Interviewer: The target is soluble interferon alpha/beta receptor OPG204 from Acanthomorphata, possibly a single domain of it: MCSSVSQDDSPKIFGPRYVRIKAHPGEQLFLHCEAFANPKDVTLIYWLVNGSFPEDLLCSDRIVESEESTLDNGAVLQRSLMLKNVTSEDFKSNFTCVVTNAAGMTQKNILLVARGKKRKHFTSRQ

The starting binder is a nanobody: DVQLVESGGGLVQAGGSLRVSCAASGRTFSITAVGWFRQAPGKEREFVAAIVFIVDSAYYADSVKGRFTISRDSAKNTVYLQMNSLKPEDTAVYYCAADTSRYGLVINRGDSYDYWGQGTQVTVSS

How does it sit?

Designer: Structures and outcomes here are all computed, not measured. Numbering runs sequentially along each chain. The binder's CDR3 lies along a target strand, with Tyr103, Leu105 and Ile107 making backbone hydrogen bonds to the target's His32, Phe30 and Gln28. CDR2 covers the target's Phe30 and Met82, while the binder's Arg102 and Arg109 form salt bridges with Glu34 and Glu27.

Interviewer: The first candidate is Y59W/S112K. The binder's Tyr59 rests on the target's Met82, and Ser112 has no steady contact. Does this reduce binding?

Designer: Yes, in the prediction. Trp59 reaches the target's Lys84 as well as Met82, Lys112 grazes Lys22, and the pose shifts. The added bulk or charge may be responsible.

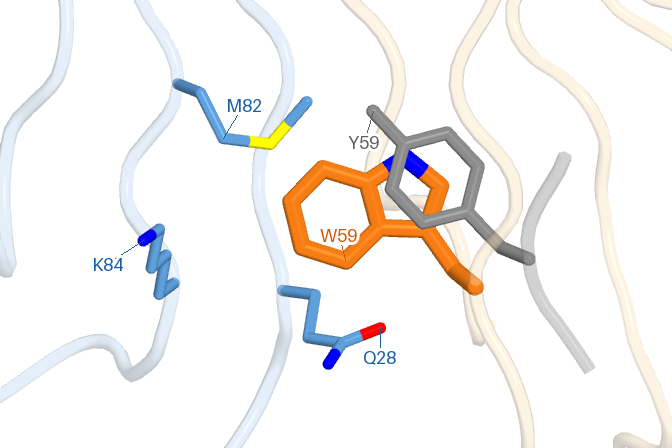
Y59W beside the target's Gln28, Met82 and Lys84, with the old side chain gray, the new one orange and target residues blue. Throughout, dashed lines are the polar contacts of just the one model drawn; the text goes by what most predictions agree on, which may be fewer bonds.

Interviewer: What's R102N likely to do, given Arg102's salt bridge to the target's Glu34?

Designer: Likely diminish binding. Asn102 meets the target's Phe14 instead, and the pose moves. A short, neutral amide seems a poor trade for the bridge in this setting.

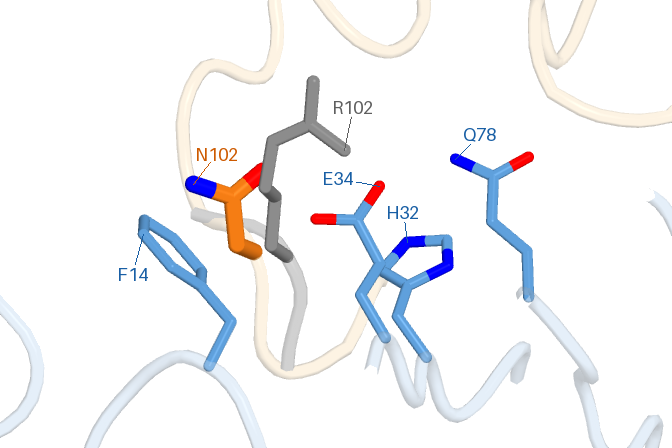
R102N near the target's Phe14, His32 and Glu34.

Interviewer: Val55 touches the target's Phe30, while Gly104 only skims Ile21 and Phe30 through His32. What does V55E/G104Y do to affinity?

Designer: Raises the predicted affinity, making this the best design so far. The pose adjusts, and Tyr104 settles against the target's Ile21, Leu29 and Leu31, plausibly covering a hydrophobic patch glycine left open. Glu55 keeps Phe30 and hydrogen-bonds to the target's Ser66. Either substitution could contribute.

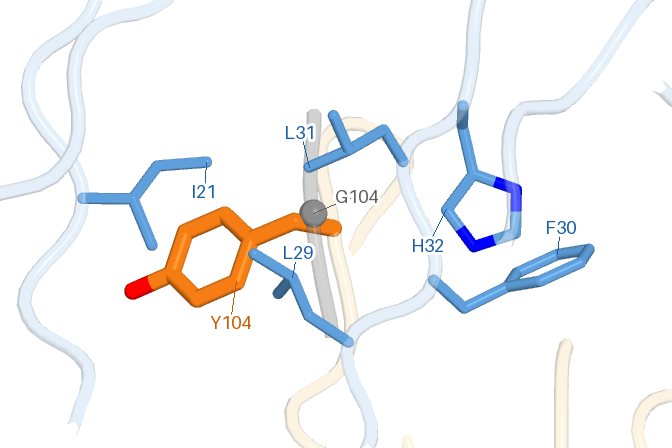
G104Y with the target's Ile21, Leu29 and Leu31.

Interviewer: Arg102 now touches the target's Phe14 and bridges to Glu34, with Tyr104 on that patch. How would you describe the impact of R102P/Y104G?

Designer: Negative, most likely. Pro102 makes a backbone hydrogen bond to the target's Lys108, but the bridge and the ring's packing are gone. Either loss could matter.

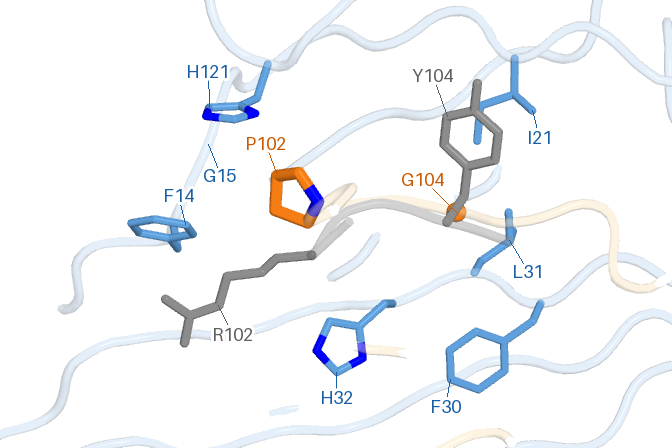
R102P/Y104G near the target's Phe14, Ile21 and Leu31.

Interviewer: Ile107 pairs with the backbone of the target's Gln28 and nestles against Gln28, Phe30 and Met82. Briefly: I107F and binding?

Designer: Impairs it badly, as modelled. Phe107 touches only Gln28 and loses the backbone bond. The ring is probably too large to let the strands pair there.

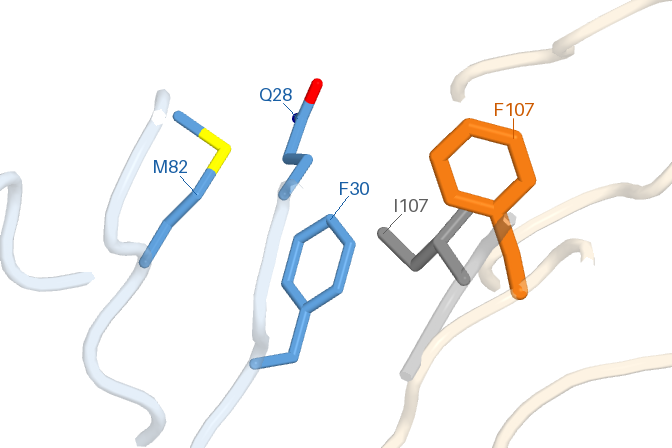
I107F with the target's Gln28, Phe30 and Met82.

Interviewer: Does Y104G alone reduce binding, taking the ring off the target's Ile21, Leu29 and Leu31?

Designer: Yes, predicted binding falls. Glycine hardly reaches the patch, and the binder's Asn108 loses its hydrogen bond to the target's Gln28. Since Glu55 remains, this isolates a benefit from Tyr104.

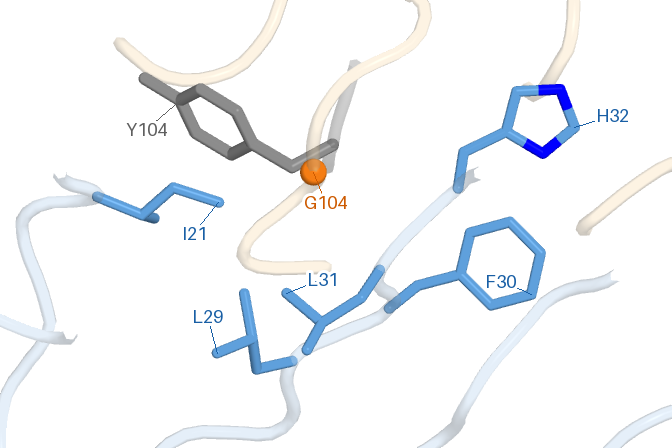
Y104G beside the target's Ile21, Leu29 and Leu31.

Interviewer: Val52 leans on the target's Phe30. What's V52I likely to do?

Designer: Likely enhance binding, and it becomes the best design so far. Ile52 has the same partner, and its extra carbon may fit the ring more snugly. The gain comes despite Glu55 letting go of the target's Ser66.

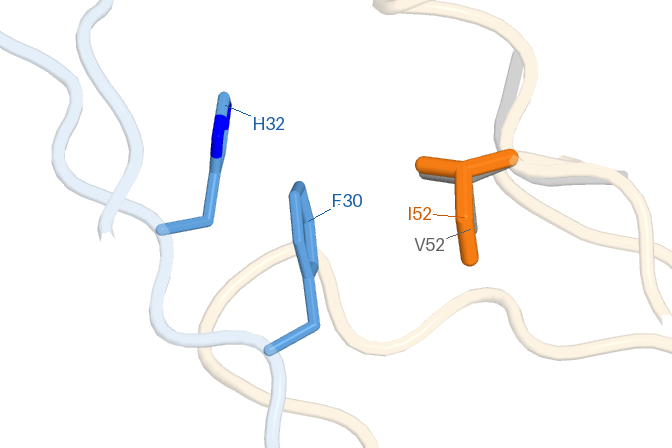
V52I next to the target's Phe30 and His32.

Interviewer: Asn108 touches the target's Glu27 and hydrogen-bonds to Gln28's backbone. What does N108H do to affinity?

Designer: Lowers it, by the prediction. His108 still hydrogen-bonds to Gln28, but no longer to its backbone, and leaves Glu27. The smaller amide seems to fit better.

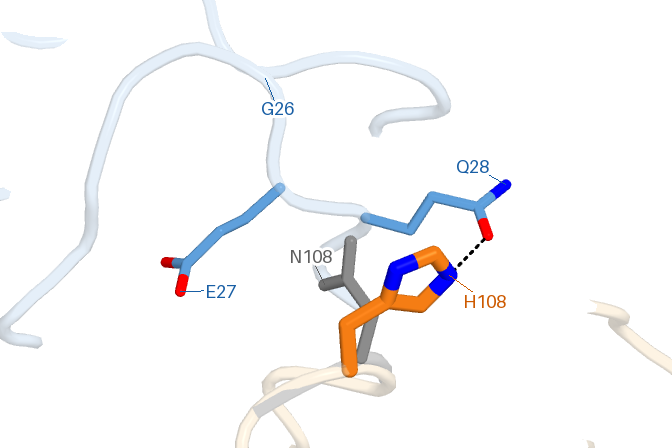
N108H alongside the target's Gly26, Glu27 and Gln28.

Interviewer: Arg102 bridges to the target's Glu34, and Val106 sits against Glu27. How would you describe the impact of R102P/V106R?

Designer: Strongly negative, most likely. Pro102 touches the target's Phe14. Arg106 bridges to Glu27 and hydrogen-bonds to His24 and Lys22's backbone, while the binder's Arg109 loses its own bond to that backbone. The arginines may compete, though the proline's share is not separated.

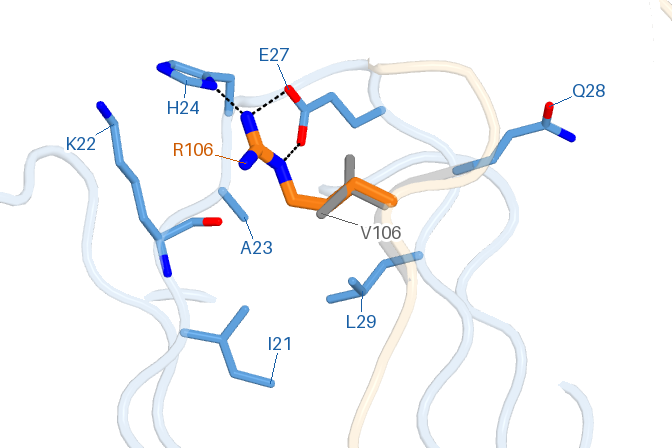
V106R among the target's Lys22, His24 and Glu27.

Interviewer: Glu55 lies against the target's Phe30, and Arg109 holds Glu27 and Lys22's backbone. Briefly: E55S/R109H and binding?

Designer: No real predicted effect, and neither is kept. Ser55 only brushes Phe30, and His109 trades arginine's partners for the target's Arg115. The contacts don't explain why those losses cost so little.

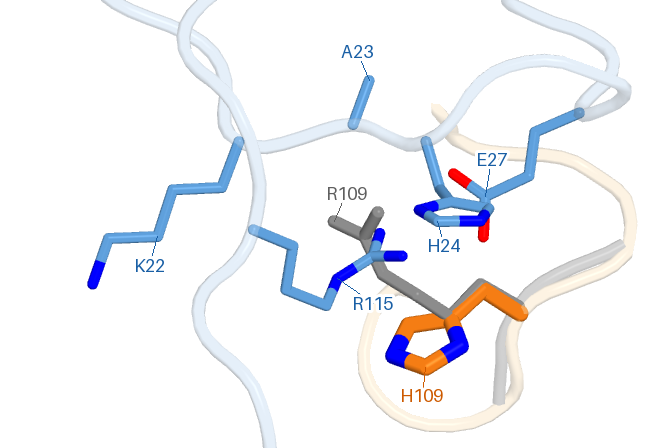
R109H with the target's Lys22, Glu27 and Arg115.

Interviewer: Ile54 fits against the target's Phe30, His32 and Gln78. Does I54P reduce binding?

Designer: Yes, the predicted drop is large. Pro54 merely grazes the target's Ser69 and Gln78, and the binder's Glu55 comes off Phe30. Proline has less reach and may distort CDR2.

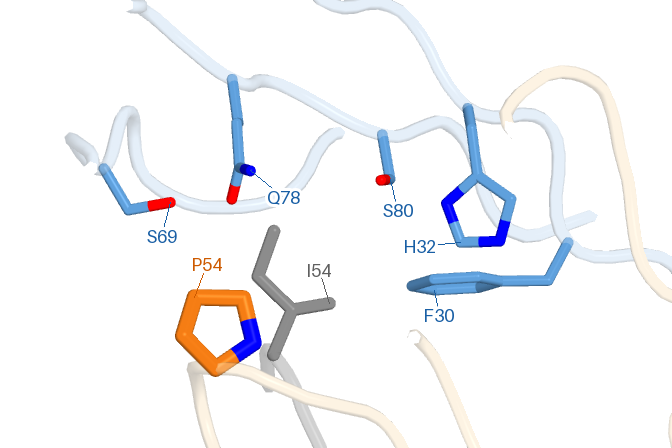
I54P near the target's Phe30, His32, Ser69 and Gln78.

Interviewer: What's V106L likely to do, with Val106 resting on the target's Glu27?

Designer: Likely nothing, so valine stays. Leu106 adds contact with the target's Leu29, which suggests room for a slightly larger aliphatic group but little reward.

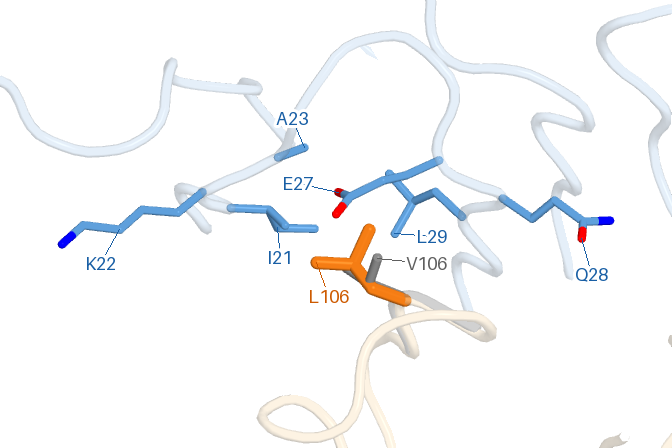
V106L beside the target's Glu27 and Leu29.

Interviewer: Leu105 pairs backbone to backbone with the target's Phe30. What does L105F do to affinity?

Designer: Lowers the computed affinity sharply. Phe105 keeps that bond and adds packing against Phe30, so the contacts offer no explanation. The ring might be hard to accommodate in this version of the loop.

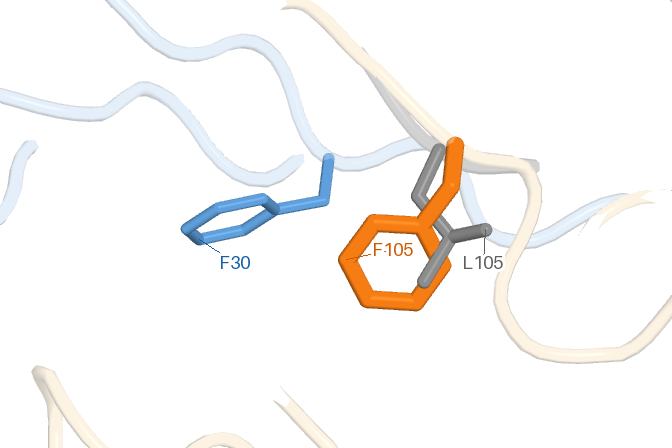
L105F with the target's Phe30.

Interviewer: Arg102 pairs with the target's Glu34, and Tyr104 covers Ile21 and Leu31. How would you describe the impact of R102M/Y104Q?

Designer: Very negative, most likely. Met102 scarcely meets the target's His32 and Glu34, and Gln104 keeps only Ile21. A polar amide probably suits the hydrophobic patch poorly, but methionine may share the blame.

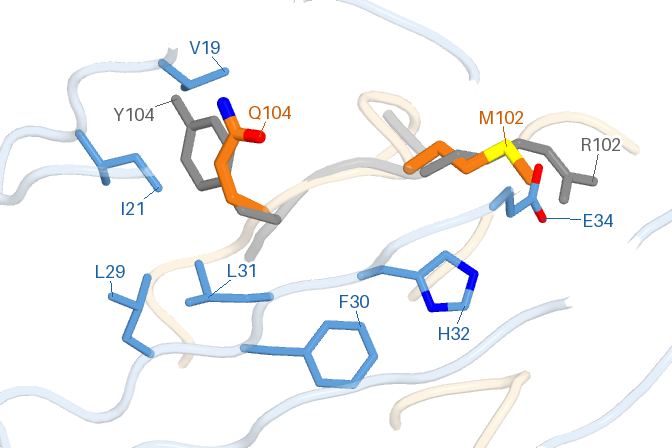
R102M/Y104Q near the target's Ile21, Leu31, His32 and Glu34.

Interviewer: Tyr103 lies over the target's Gly15 and Pro16 and pairs with His32's backbone, while Tyr104 covers Ile21 and Leu31. Briefly: Y103R/Y104E and binding?

Designer: Impairs it severely in the model. Arg103 retains only Pro16. Glu104 keeps tyrosine's partners, touches the target's Ile110, hydrogen-bonds to His32's backbone and bridges to Lys108. Burying charge and losing the backbone pairing may outweigh all that. The binder's Arg109 also ends up near the like-charged target Arg115.

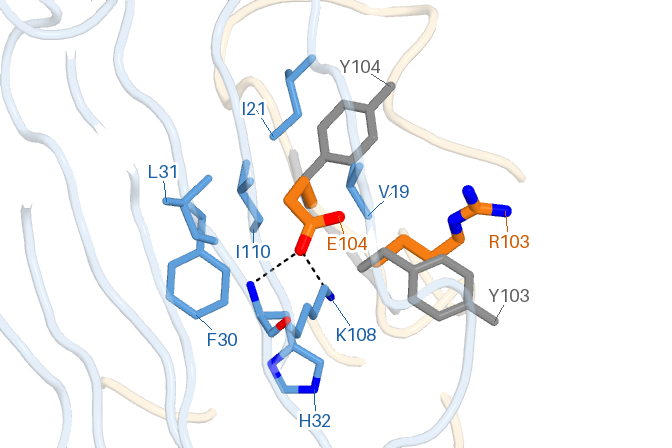
Y103R/Y104E with the target's Ile21, Leu31, His32 and Lys108.

Interviewer: With Tyr104 on the target's Ile21 and Leu31, and Leu105 paired with Phe30, does Y104G/L105F reduce binding?

Designer: No, predicted binding holds, though the best design so far is unchanged. Gly104 skims the patch, Phe105 keeps the backbone bond and leans on Phe30, and the pose shifts. Each substitution hurt alone, so glycine may give the loop the freedom to accommodate phenylalanine.

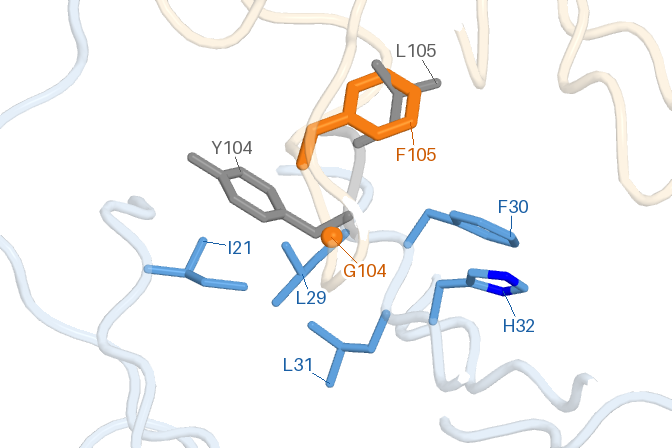
Y104G/L105F along the target's Ile21, Phe30 and Leu31.

Interviewer: Asp99 has no steady target contact, and Arg102 bridges to the target's Glu34. What's D99S/R102P likely to do?

Designer: Likely enhance binding, so both are carried forward. Ser99 makes no steady contact either, Pro102 just brushes the target's His32, and the binder's Glu55 gains a hydrogen bond to Ser80. The contacts explain little. The pair may favor the loop's bound shape, but neither is tested alone. The Glu34 bridge appears dispensable here.

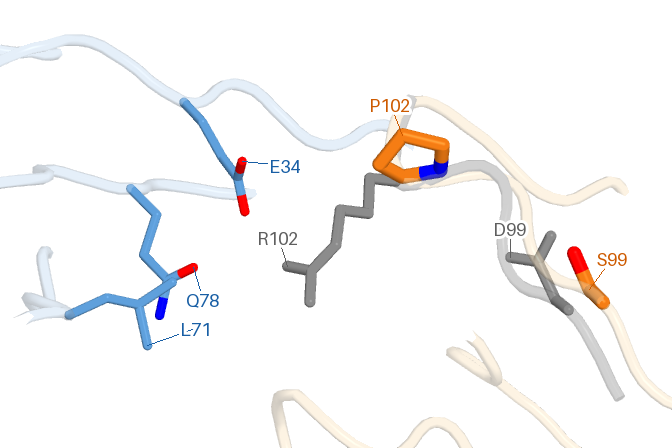
D99S/R102P near the target's Glu34, Leu71 and Gln78.

Interviewer: Which design is best overall?

Designer: That one, carrying V52I/V55E/D99S/R102P/G104Y. It is predicted to bind far better than the start, with a confidently modelled interface: DVQLVESGGGLVQAGGSLRVSCAASGRTFSITAVGWFRQAPGKEREFVAAIIFIEDSAYYADSVKGRFTISRDSAKNTVYLQMNSLKPEDTAVYYCAASTSPYYLVINRGDSYDYWGQGTQVTVSS

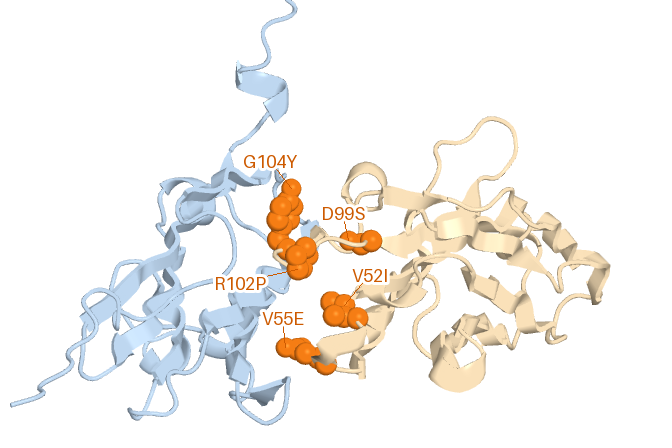
The final complex, with the target pale blue, the binder pale orange and side chains that differ from the start as orange spheres.

Interviewer: What does this target want from a binder?

Designer: The predictions favor a CDR3 whose residues 103, 105 and 107 pair with the backbone of the target's His32, Phe30 and Gln28. On that frame, they favor tyrosine at 104 over the target's Ile21 and Leu31, with Tyr103 against Gly15 and Pro16. The target's Phe30 is best met by branched aliphatic side chains, namely the binder's Ile52, Ile54 and Ile107, with Tyr59 on nearby Met82.

At the polar edge, the binder's Asn108 is preferred to histidine, and 106 accepts valine or leucine. Salt bridges look more negotiable: Arg109 can go alongside E55S, and Pro102 does well alongside Ser99.

The predictions argue against proline at 54, phenylalanine at 107, and phenylalanine at 105 beside Tyr104. Candidates with glutamine or charges in place of the CDR3 tyrosines, or arginine at 106, also fare poorly, though each of those substitutions comes paired with another.